# Side-chain preferences at a nanobody interface with CheD 2

The target was the probable chemoreceptor glutamine deamidase CheD 2 of Syntrophus aciditrophicus.

Target sequence: MNSKAIKPSCEYFLLPGYIFMSPEPYLISTVVGSSVAVALWDADSKLGGMLSFLYPFRESSAESTAIYGNVAITYMVRMFREEGAKKKNLRSQIFGGAESDCCEADQIAHENVKTARSVLKKHGIKVISEDVGGRLGRKIVYNTFQNEALIYKVNTLRNSDWYPYDGQGRQA

Starting nanobody: AVQLQASGGGFVQPGGSLRLSCAASGFTFSKYIMGWFRQAPGKEREFVSFITWKEGQTDYADSVKGRFTISRDNSKNTVYLQMNSLRAEDTATYYCAAKTRMVYTSSGTTYTEYDYWGQGTQVTVSS

Predicted complex (target, then binder):
């Protein structure tokens, strides 16, 4: 690392189904189990953001929301591009998709990661890092100014961080 | 010291037009999303419009779509609200507000926690 000069002045805790963006330095914290988080960063302007989704995709629906990977990623990429970001300057990182002992949750974890890769490739966005799969959940702190993430692997997360839960809690 | 100074309010007949301005100081204007809100007497403050950092995205409350237009001039540190086809129900104090972040929720609703607020300008629409 050539420079570590500036700490972000603000923090934000990202929930599933949310998209966060700011041109100011932020530490974005989130937790993912079988869900997936995607960081997006414009190297030119330092606009940075992160999204988190629970389900891989929604083919068509008036109810399409950011809890679906295809919807969330497409929306955040569009927002960056509308703010003037060029796709050649965009960098993305993918986190999550932890596998569980349950085969249904295991399949959704794989589908979430596959969706993130596919949608980002479709938009021509470079994926510069992945920390996906495995059997441990992740607590992530993403520094938007430096485009760097700290990842802490954990055995226990809230029920809402594991598919098939749609943000409603039960014990893990 | 952050200041948001809204101006341009006044009295206008139904069907008329007004242009509100909000001059900002004390922060890097181009790094803030700017919004307009309004509050009628006895009612809660309600969202009117916002505009993102480089005008990449704008949004409007359903009650004002097609009649109001938000814009900004980053060289003048000013956000504007052009209000056309005014109605009696548009009577309110209009506030500008600023935040550094954009949040989109799973419901598709803009999550609107704003950091700074102006003192407002009065708009009165009556015949």
């Amino acid at each position: 690392m050539n420079s570590k000069a500036i700490k972000p002045s603000c923090e934000y805790f990202l929930l599933p189904g949310y998209i966060f963006m700011s041109p100011e330095p932020y530490l974005i914290s989130t937790v993912v189990g079988s869900s997936v988080a995607v960081a997006l960063w414009d190297a030119d302007s330092k606009l940075g953001g992160m999204l988190s989704f629970l389900y891989p995709f929604r083919e068509s629906s008036a109810e399409s929301t950011a809890i679906y990977g295809n919807v969330a990623i497409t929306y955040m990429v569009r927002m960056f591009r509308e703010e003037g970001a060029k796709k050649k300057n965009l960098r993305s990182q993918i986190f999550g998709g932890a596998e569980s002992d349950c085969c249904e949750a295991d399949q959704i974890a794989h589908e979430n990661v596959k969706t993130a890769r596919s949608v980002l490739k479709k938009h021509g966005i470079k994926v510069i890092s992945e920390d996906v799969g495995g059997r441990l959940g992740r607590k992530i702190v993403y520094n938007t100014f430096q485009n760097e993430a700290l990842i802490y692997k954990v055995n226990t997360l809230r029920n809402s961080d594991w598919y098939p839960y749609d943000g409603q809690g039960r014990q893990a | 010291a952050v200041q948001l100074q809204a101006s341009g309010g006044g009295f206008v007949q139904p069907g008329g037009s007004l242009r509100l301005s909000c001059a900002a100081s004390g922060f890097t204007f181009s790094k803030y999303i700017m919004g307009w809100f309004r509050q009628a007497p006895g009612k809660e403050r309600e969202f009117v419009s916002f505009i993102t950092w480089k005008e990449g995205q704008t949004d409007y409350a359903d009650s004002v779509k097609g009649r109001f237009t938000i814009s900004r001039d980053n060289s003048k540190n000013t956000v504007y609200l052009q209000m056309n086809s005014l109605r009696a129900e548009d009577t309110a104090t209009y506030y500008c507000a600023a935040k550094t972040r954009m949040v989109y929720t799973s419901s598709g609703t803009t999550y609107t926690e704003y950091d700074y607020w102006g003192q407002g300008t009065q708009v009165t629409v009556s015949s």

The site combined target strands, including residues Tyr18 to Ser22, an adjoining loop carrying Pro23 and Glu24, and a helical face bearing Tyr75, Met79, Glu82 and Glu83. The nanobody's CDR3 loop ran along the strand, CDR2 met the helix, and CDR1 reached Glu24. Both chains are numbered sequentially, without an antibody numbering scheme. All structures and changes in binding were computed by a model rather than measured.

## CDR2 and the helical face

Round 1 combined two binder swaps, p.Gln57Leu and p.Thr100Gln. Gln57 had hydrogen-bonded to target Tyr75, while Thr100 had bonded to target Ser22 and Tyr26 and rested against Glu24. The pair was predicted to weaken binding relative to the starting design. The model could not place this variant reliably, and neither swap could be blamed alone.

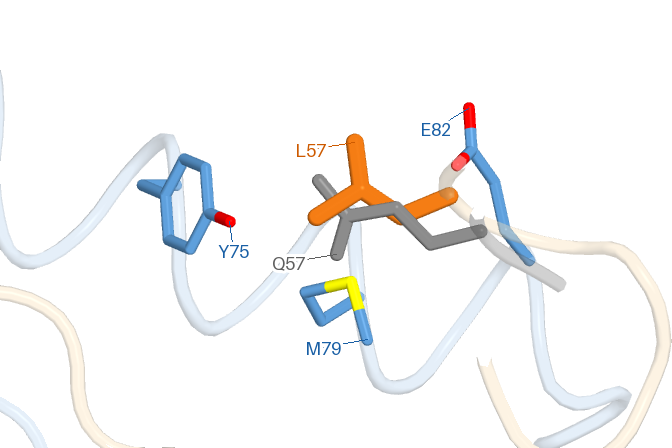
The p.Gln57Leu swap near target Tyr75, Met79 and Glu82, with the old side chain gray, the new one orange and target residues blue. Each close-up shows one of several predicted models, with close polar atoms joined by dashes; a bond that most other predictions lack is treated as absent in the text.

Round 2 returned to the start with p.Gln57Trp, again replacing the hydrogen-bond partner of target Tyr75. By the model, this variant was less likely to bind. The indole lay against target Tyr75, Arg78 and Glu82 without that bond, and binder Trp53 lost contact with target Leu47. Added bulk apparently did not compensate for a polar interaction.

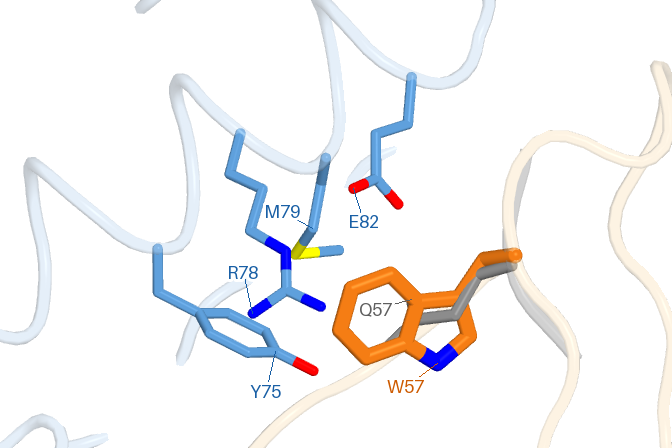
The p.Gln57Trp swap beside target Tyr75, Arg78, Met79 and Glu82.

In round 3, p.Lys31Asn replaced a CDR1 residue salt-bridged to target Glu24, and p.Gly56Tyr replaced one whose backbone bonded to target Glu83. The prediction was that they probably destabilized the complex, so the start remained the best design so far. Asn31 hydrogen-bonded to Glu24, and Tyr56 lay across target Glu82 to Gly84. Despite some new bonds nearby, binder Lys54 and Gln57 lost theirs to Glu83 and Tyr75, respectively. Either the missing salt bridge or the rearranged CDR2 could have been responsible.

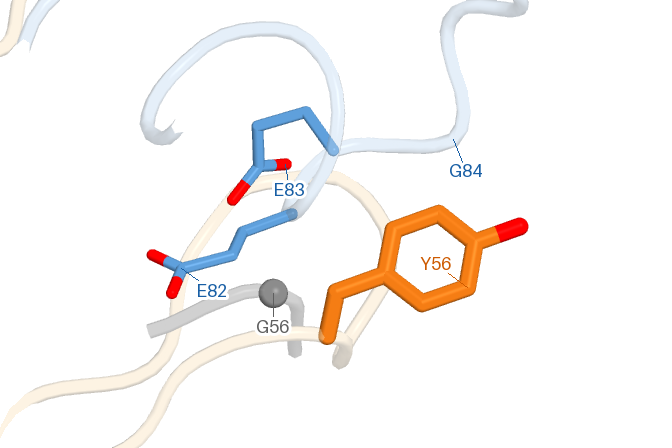
The p.Gly56Tyr swap beside target Glu82, Glu83 and Gly84.

Round 4 paired p.Gln57Arg, at the contact with target Tyr75, with p.Ser106Gly, where the CDR3 serine had only grazed target Gly17, Thr65 and Ala66. Together they were predicted to strengthen binding, and both were carried forward. Arg57 kept the Tyr75 hydrogen bond and added a salt bridge to target Glu82, although it approached the like-charged target Arg78. Gly106 remained peripheral. The new charge pair offered a plausible explanation, but a contribution from glycine's flexibility could not be excluded.

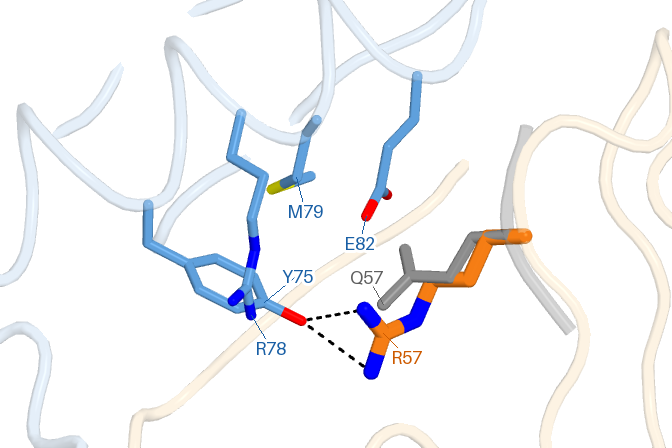
The p.Gln57Arg swap among target Tyr75, Arg78, Met79 and Glu82.

## Around target Pro23

Round 5 introduced p.Lys31Leu, removing the lysine that paired with target Glu24. Predicted binding was essentially unchanged, and the swap was not kept. Leu31 settled against target Pro23; elsewhere, binder Tyr104 gained a hydrogen bond to target Tyr75 while binder Arg57 lost its salt bridge. The charge at position 31 therefore seemed dispensable.

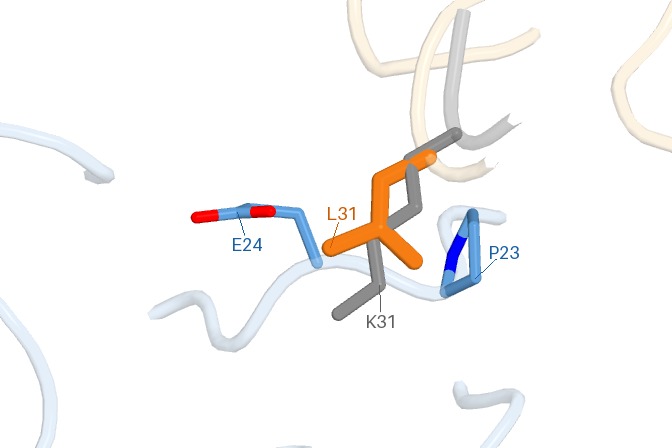
The p.Lys31Leu swap next to target Pro23 and Glu24.

Round 6 combined p.Trp53Phe with the reversion p.Gly106Ser. Trp53 had spanned target Met21, Ser22, Pro23 and Glu83, whereas Gly106 had merely brushed target Ser64 to Ala66. This variant was predicted to destabilize the complex severely, and no dependable binding geometry emerged. A smaller ring may have failed to bridge strand and helix, although the swap at position 53 was never tested alone.

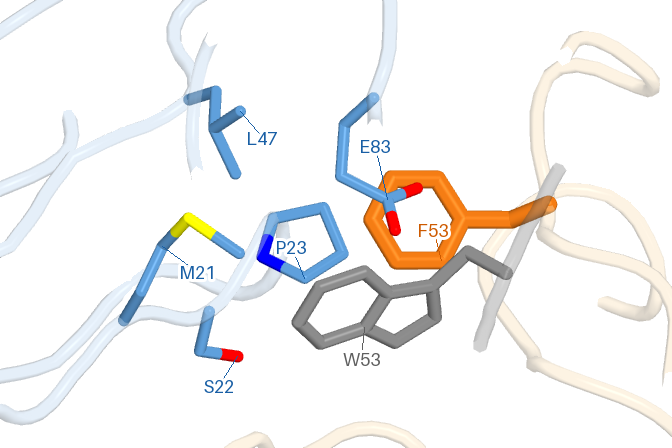
The p.Trp53Phe swap with target Met21, Ser22, Pro23, Leu47 and Glu83.

## CDR3 between strand and helix

Round 7 applied p.Met102Asp to the best design so far, still that of round 4. Met102 had formed a backbone-to-backbone hydrogen bond with target Met21 and rested on target Met79. The model rated the variant far less likely to bind and gave it no reliable placement. The likely cost was stripping water from a carboxylate in a largely nonpolar site.

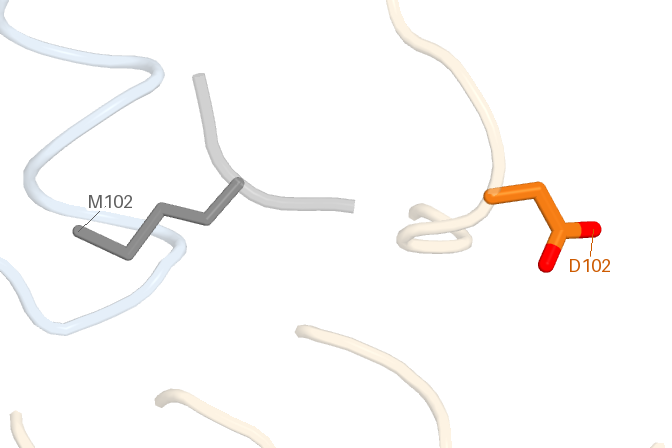
The p.Met102Asp swap, with the old binder laid onto the new pose and no target residue near enough to draw.

In round 8, p.Met102Leu replaced the same neighbor of target Met21 and Met79. It was predicted to leave binding about the same, so methionine stayed. Leucine preserved both contacts, suggesting that a hydrophobic side chain of similar size served equally well.

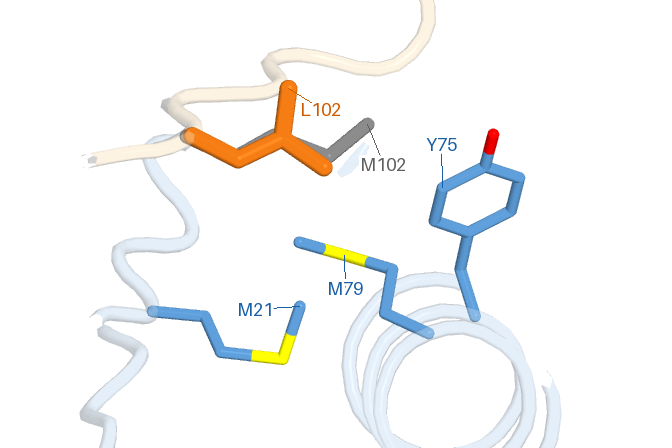
The p.Met102Leu swap near target Met21, Tyr75 and Met79.

Round 9 tested p.Met102Phe, again where methionine had met target Met21 and Met79. The swap was predicted to stabilize the complex and joined the best design so far. Phe102 retained both contacts and also reached target Tyr75, while binder Trp53 regained target Leu47 and binder Gly56 recovered its bond to target Glu83. The aromatic ring probably filled the space between strand and helix more completely than methionine or leucine.

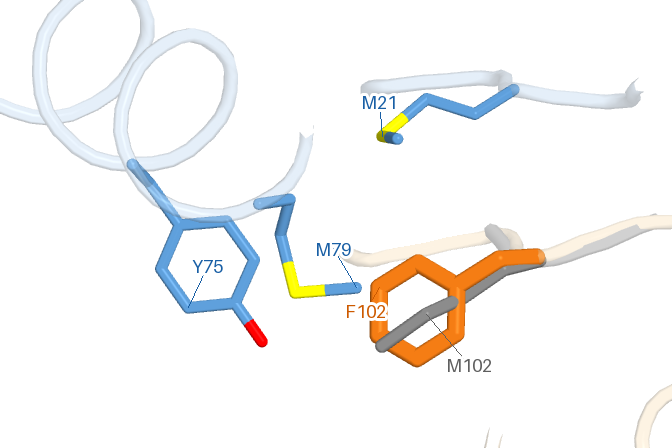
The p.Met102Phe swap near target Met21, Tyr75 and Met79.

## The CDR2 turn at target Glu83

Round 10 made p.Lys54Val, where the lysine had lain against target Glu83 and bonded to it through the backbone. Binding was predicted to weaken sharply, and lysine was retained. No trustworthy structure was available to explain this. Valine may have distorted the turn through its β-branching, or the loss of positive charge beside an acidic surface may have mattered.

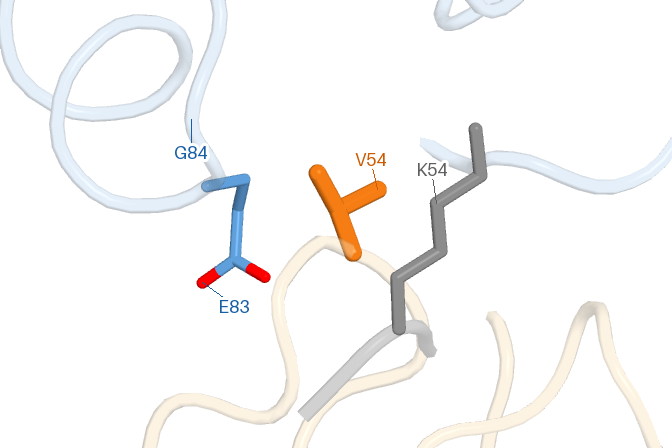
The p.Lys54Val swap near target Glu83 and Gly84, with the old binder laid onto the new pose.

Round 11 introduced p.Glu55Gly at a residue with no consistent target contact. It was predicted to strengthen binding greatly and was carried forward. Gly55 itself scarcely reached target Glu83, but binder Trp53 gained a backbone hydrogen bond to that residue. Removing a carboxylate plausibly relieved repulsion from target Glu82 and Glu83, and glycine may also have let the turn fit more closely.

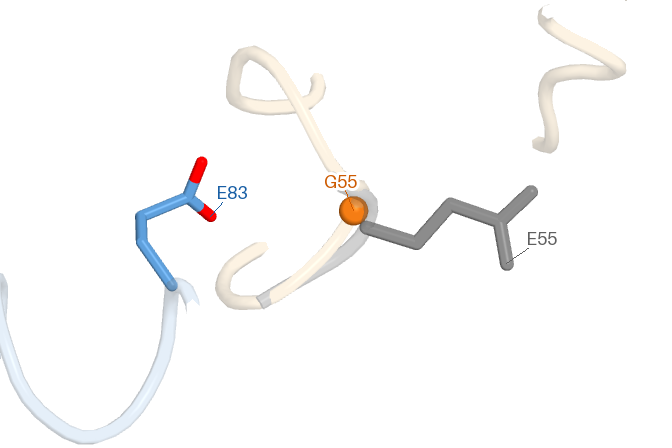
The p.Glu55Gly swap beside target Glu83.

## CDR3 along the strand, and neighboring contacts

Round 12 combined p.Thr52Glu and p.Thr105Tyr. Thr52 had hydrogen-bonded to target Glu83, while Thr105 had touched target Tyr18 and shared a backbone bond with target Ala66. By the model, the variant was much less likely to bind, and its position on the target was uncertain. Repulsion from Glu83 and crowding by the tyrosine were both plausible, but the two could not be separated.

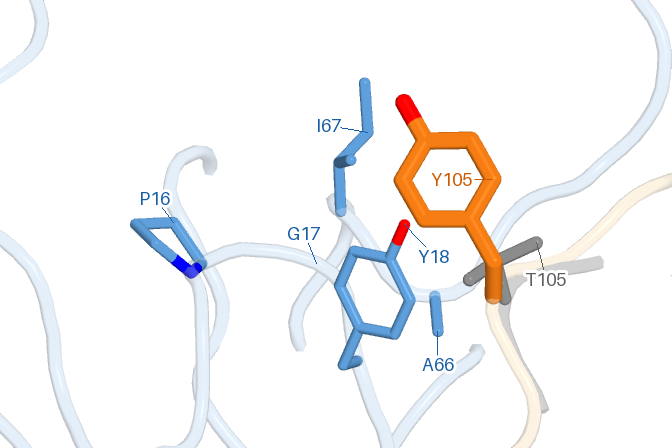
The p.Thr105Tyr swap among target Pro16, Gly17, Tyr18, Ala66 and Ile67.

In round 13, p.Phe102Tyr added a hydroxyl to the ring that contacted target Met21, Tyr75 and Met79. The predicted stability of the complex hardly moved, and phenylalanine stayed. Tyr102 kept the backbone bond and helix contacts and added a hydrogen bond to Tyr75, which perhaps only repaid the cost of desolvating the hydroxyl.

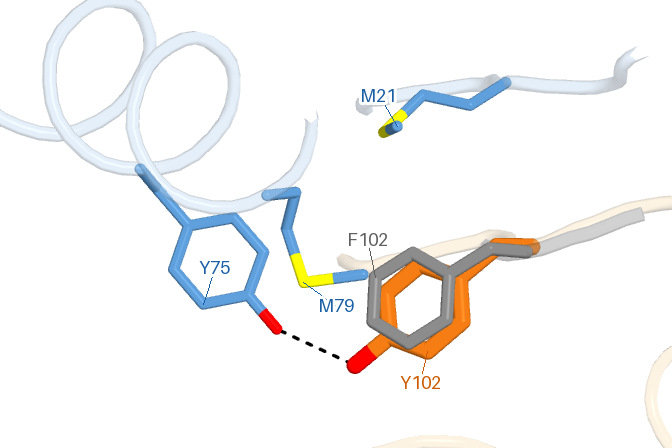
The p.Phe102Tyr swap near target Met21, Tyr75 and Met79.

Round 14 tested p.Thr100Trp, where threonine had made a backbone bond to target Ser22 and leaned on Glu24. The swap was predicted to destabilize the complex markedly and was discarded. Trp100 kept both contacts and reached target Lys7, Pro8 and Ser9, but binder Lys31 left target Pro23 and binder Trp53 lost its backbone bond to target Glu83. The large ring may have shifted the other loops, although the contacts did not fully explain so large a loss.

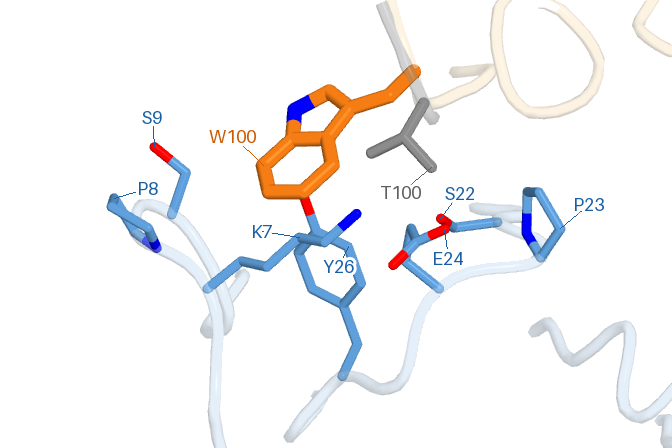
The p.Thr100Trp swap with target Lys7 to Ser9, Ser22 to Glu24, and Tyr26.

## The interface as a whole

The best design overall came from round 11 and carried p.Glu55Gly, p.Gln57Arg, p.Met102Phe and p.Ser106Gly. Its interface was modelled with confidence, and it was predicted to be far more likely to bind than the start.

Final nanobody: AVQLQASGGGFVQPGGSLRLSCAASGFTFSKYIMGWFRQAPGKEREFVSFITWKGGRTDYADSVKGRFTISRDNSKNTVYLQMNSLRAEDTATYYCAAKTRFVYTGSGTTYTEYDYWGQGTQVTVSS

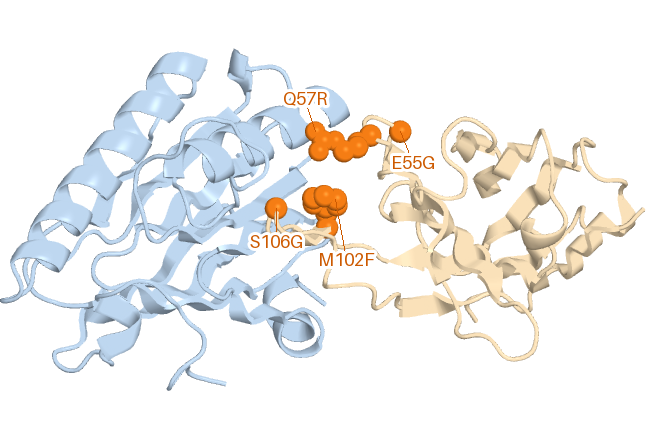
The final complex, with the target pale blue, the binder pale orange and side chains that differ from the start shown as orange spheres.

The predictions favored a CDR3 that paired its backbone with target Ile19 and Met21 and covered the adjacent nonpolar surface with Val103 and Tyr104. Binder position 102 did best with an aromatic ring, phenylalanine or tyrosine, against target Tyr75 and Met79. Methionine and leucine were tolerated there, whereas aspartate was not. Position 100 favored compact threonine over tryptophan, while position 31 in CDR1 accepted either lysine or leucine.

In CDR2, the favored arrangement surrounded target Glu83 with hydrogen bonds, using Thr52, Trp53, Lys54 and Gly56, with glycine rather than glutamate at 55. Binder Arg57 engaged target Tyr75 and Glu82. Support for the residues at 52, 53 and 56, and for arginine at 57, rested on paired swaps and was less direct. Overall, the predictions argued against acidic side chains near the helix's glutamates, valine at binder position 54, and bulk that gained contacts at the expense of existing hydrogen bonds.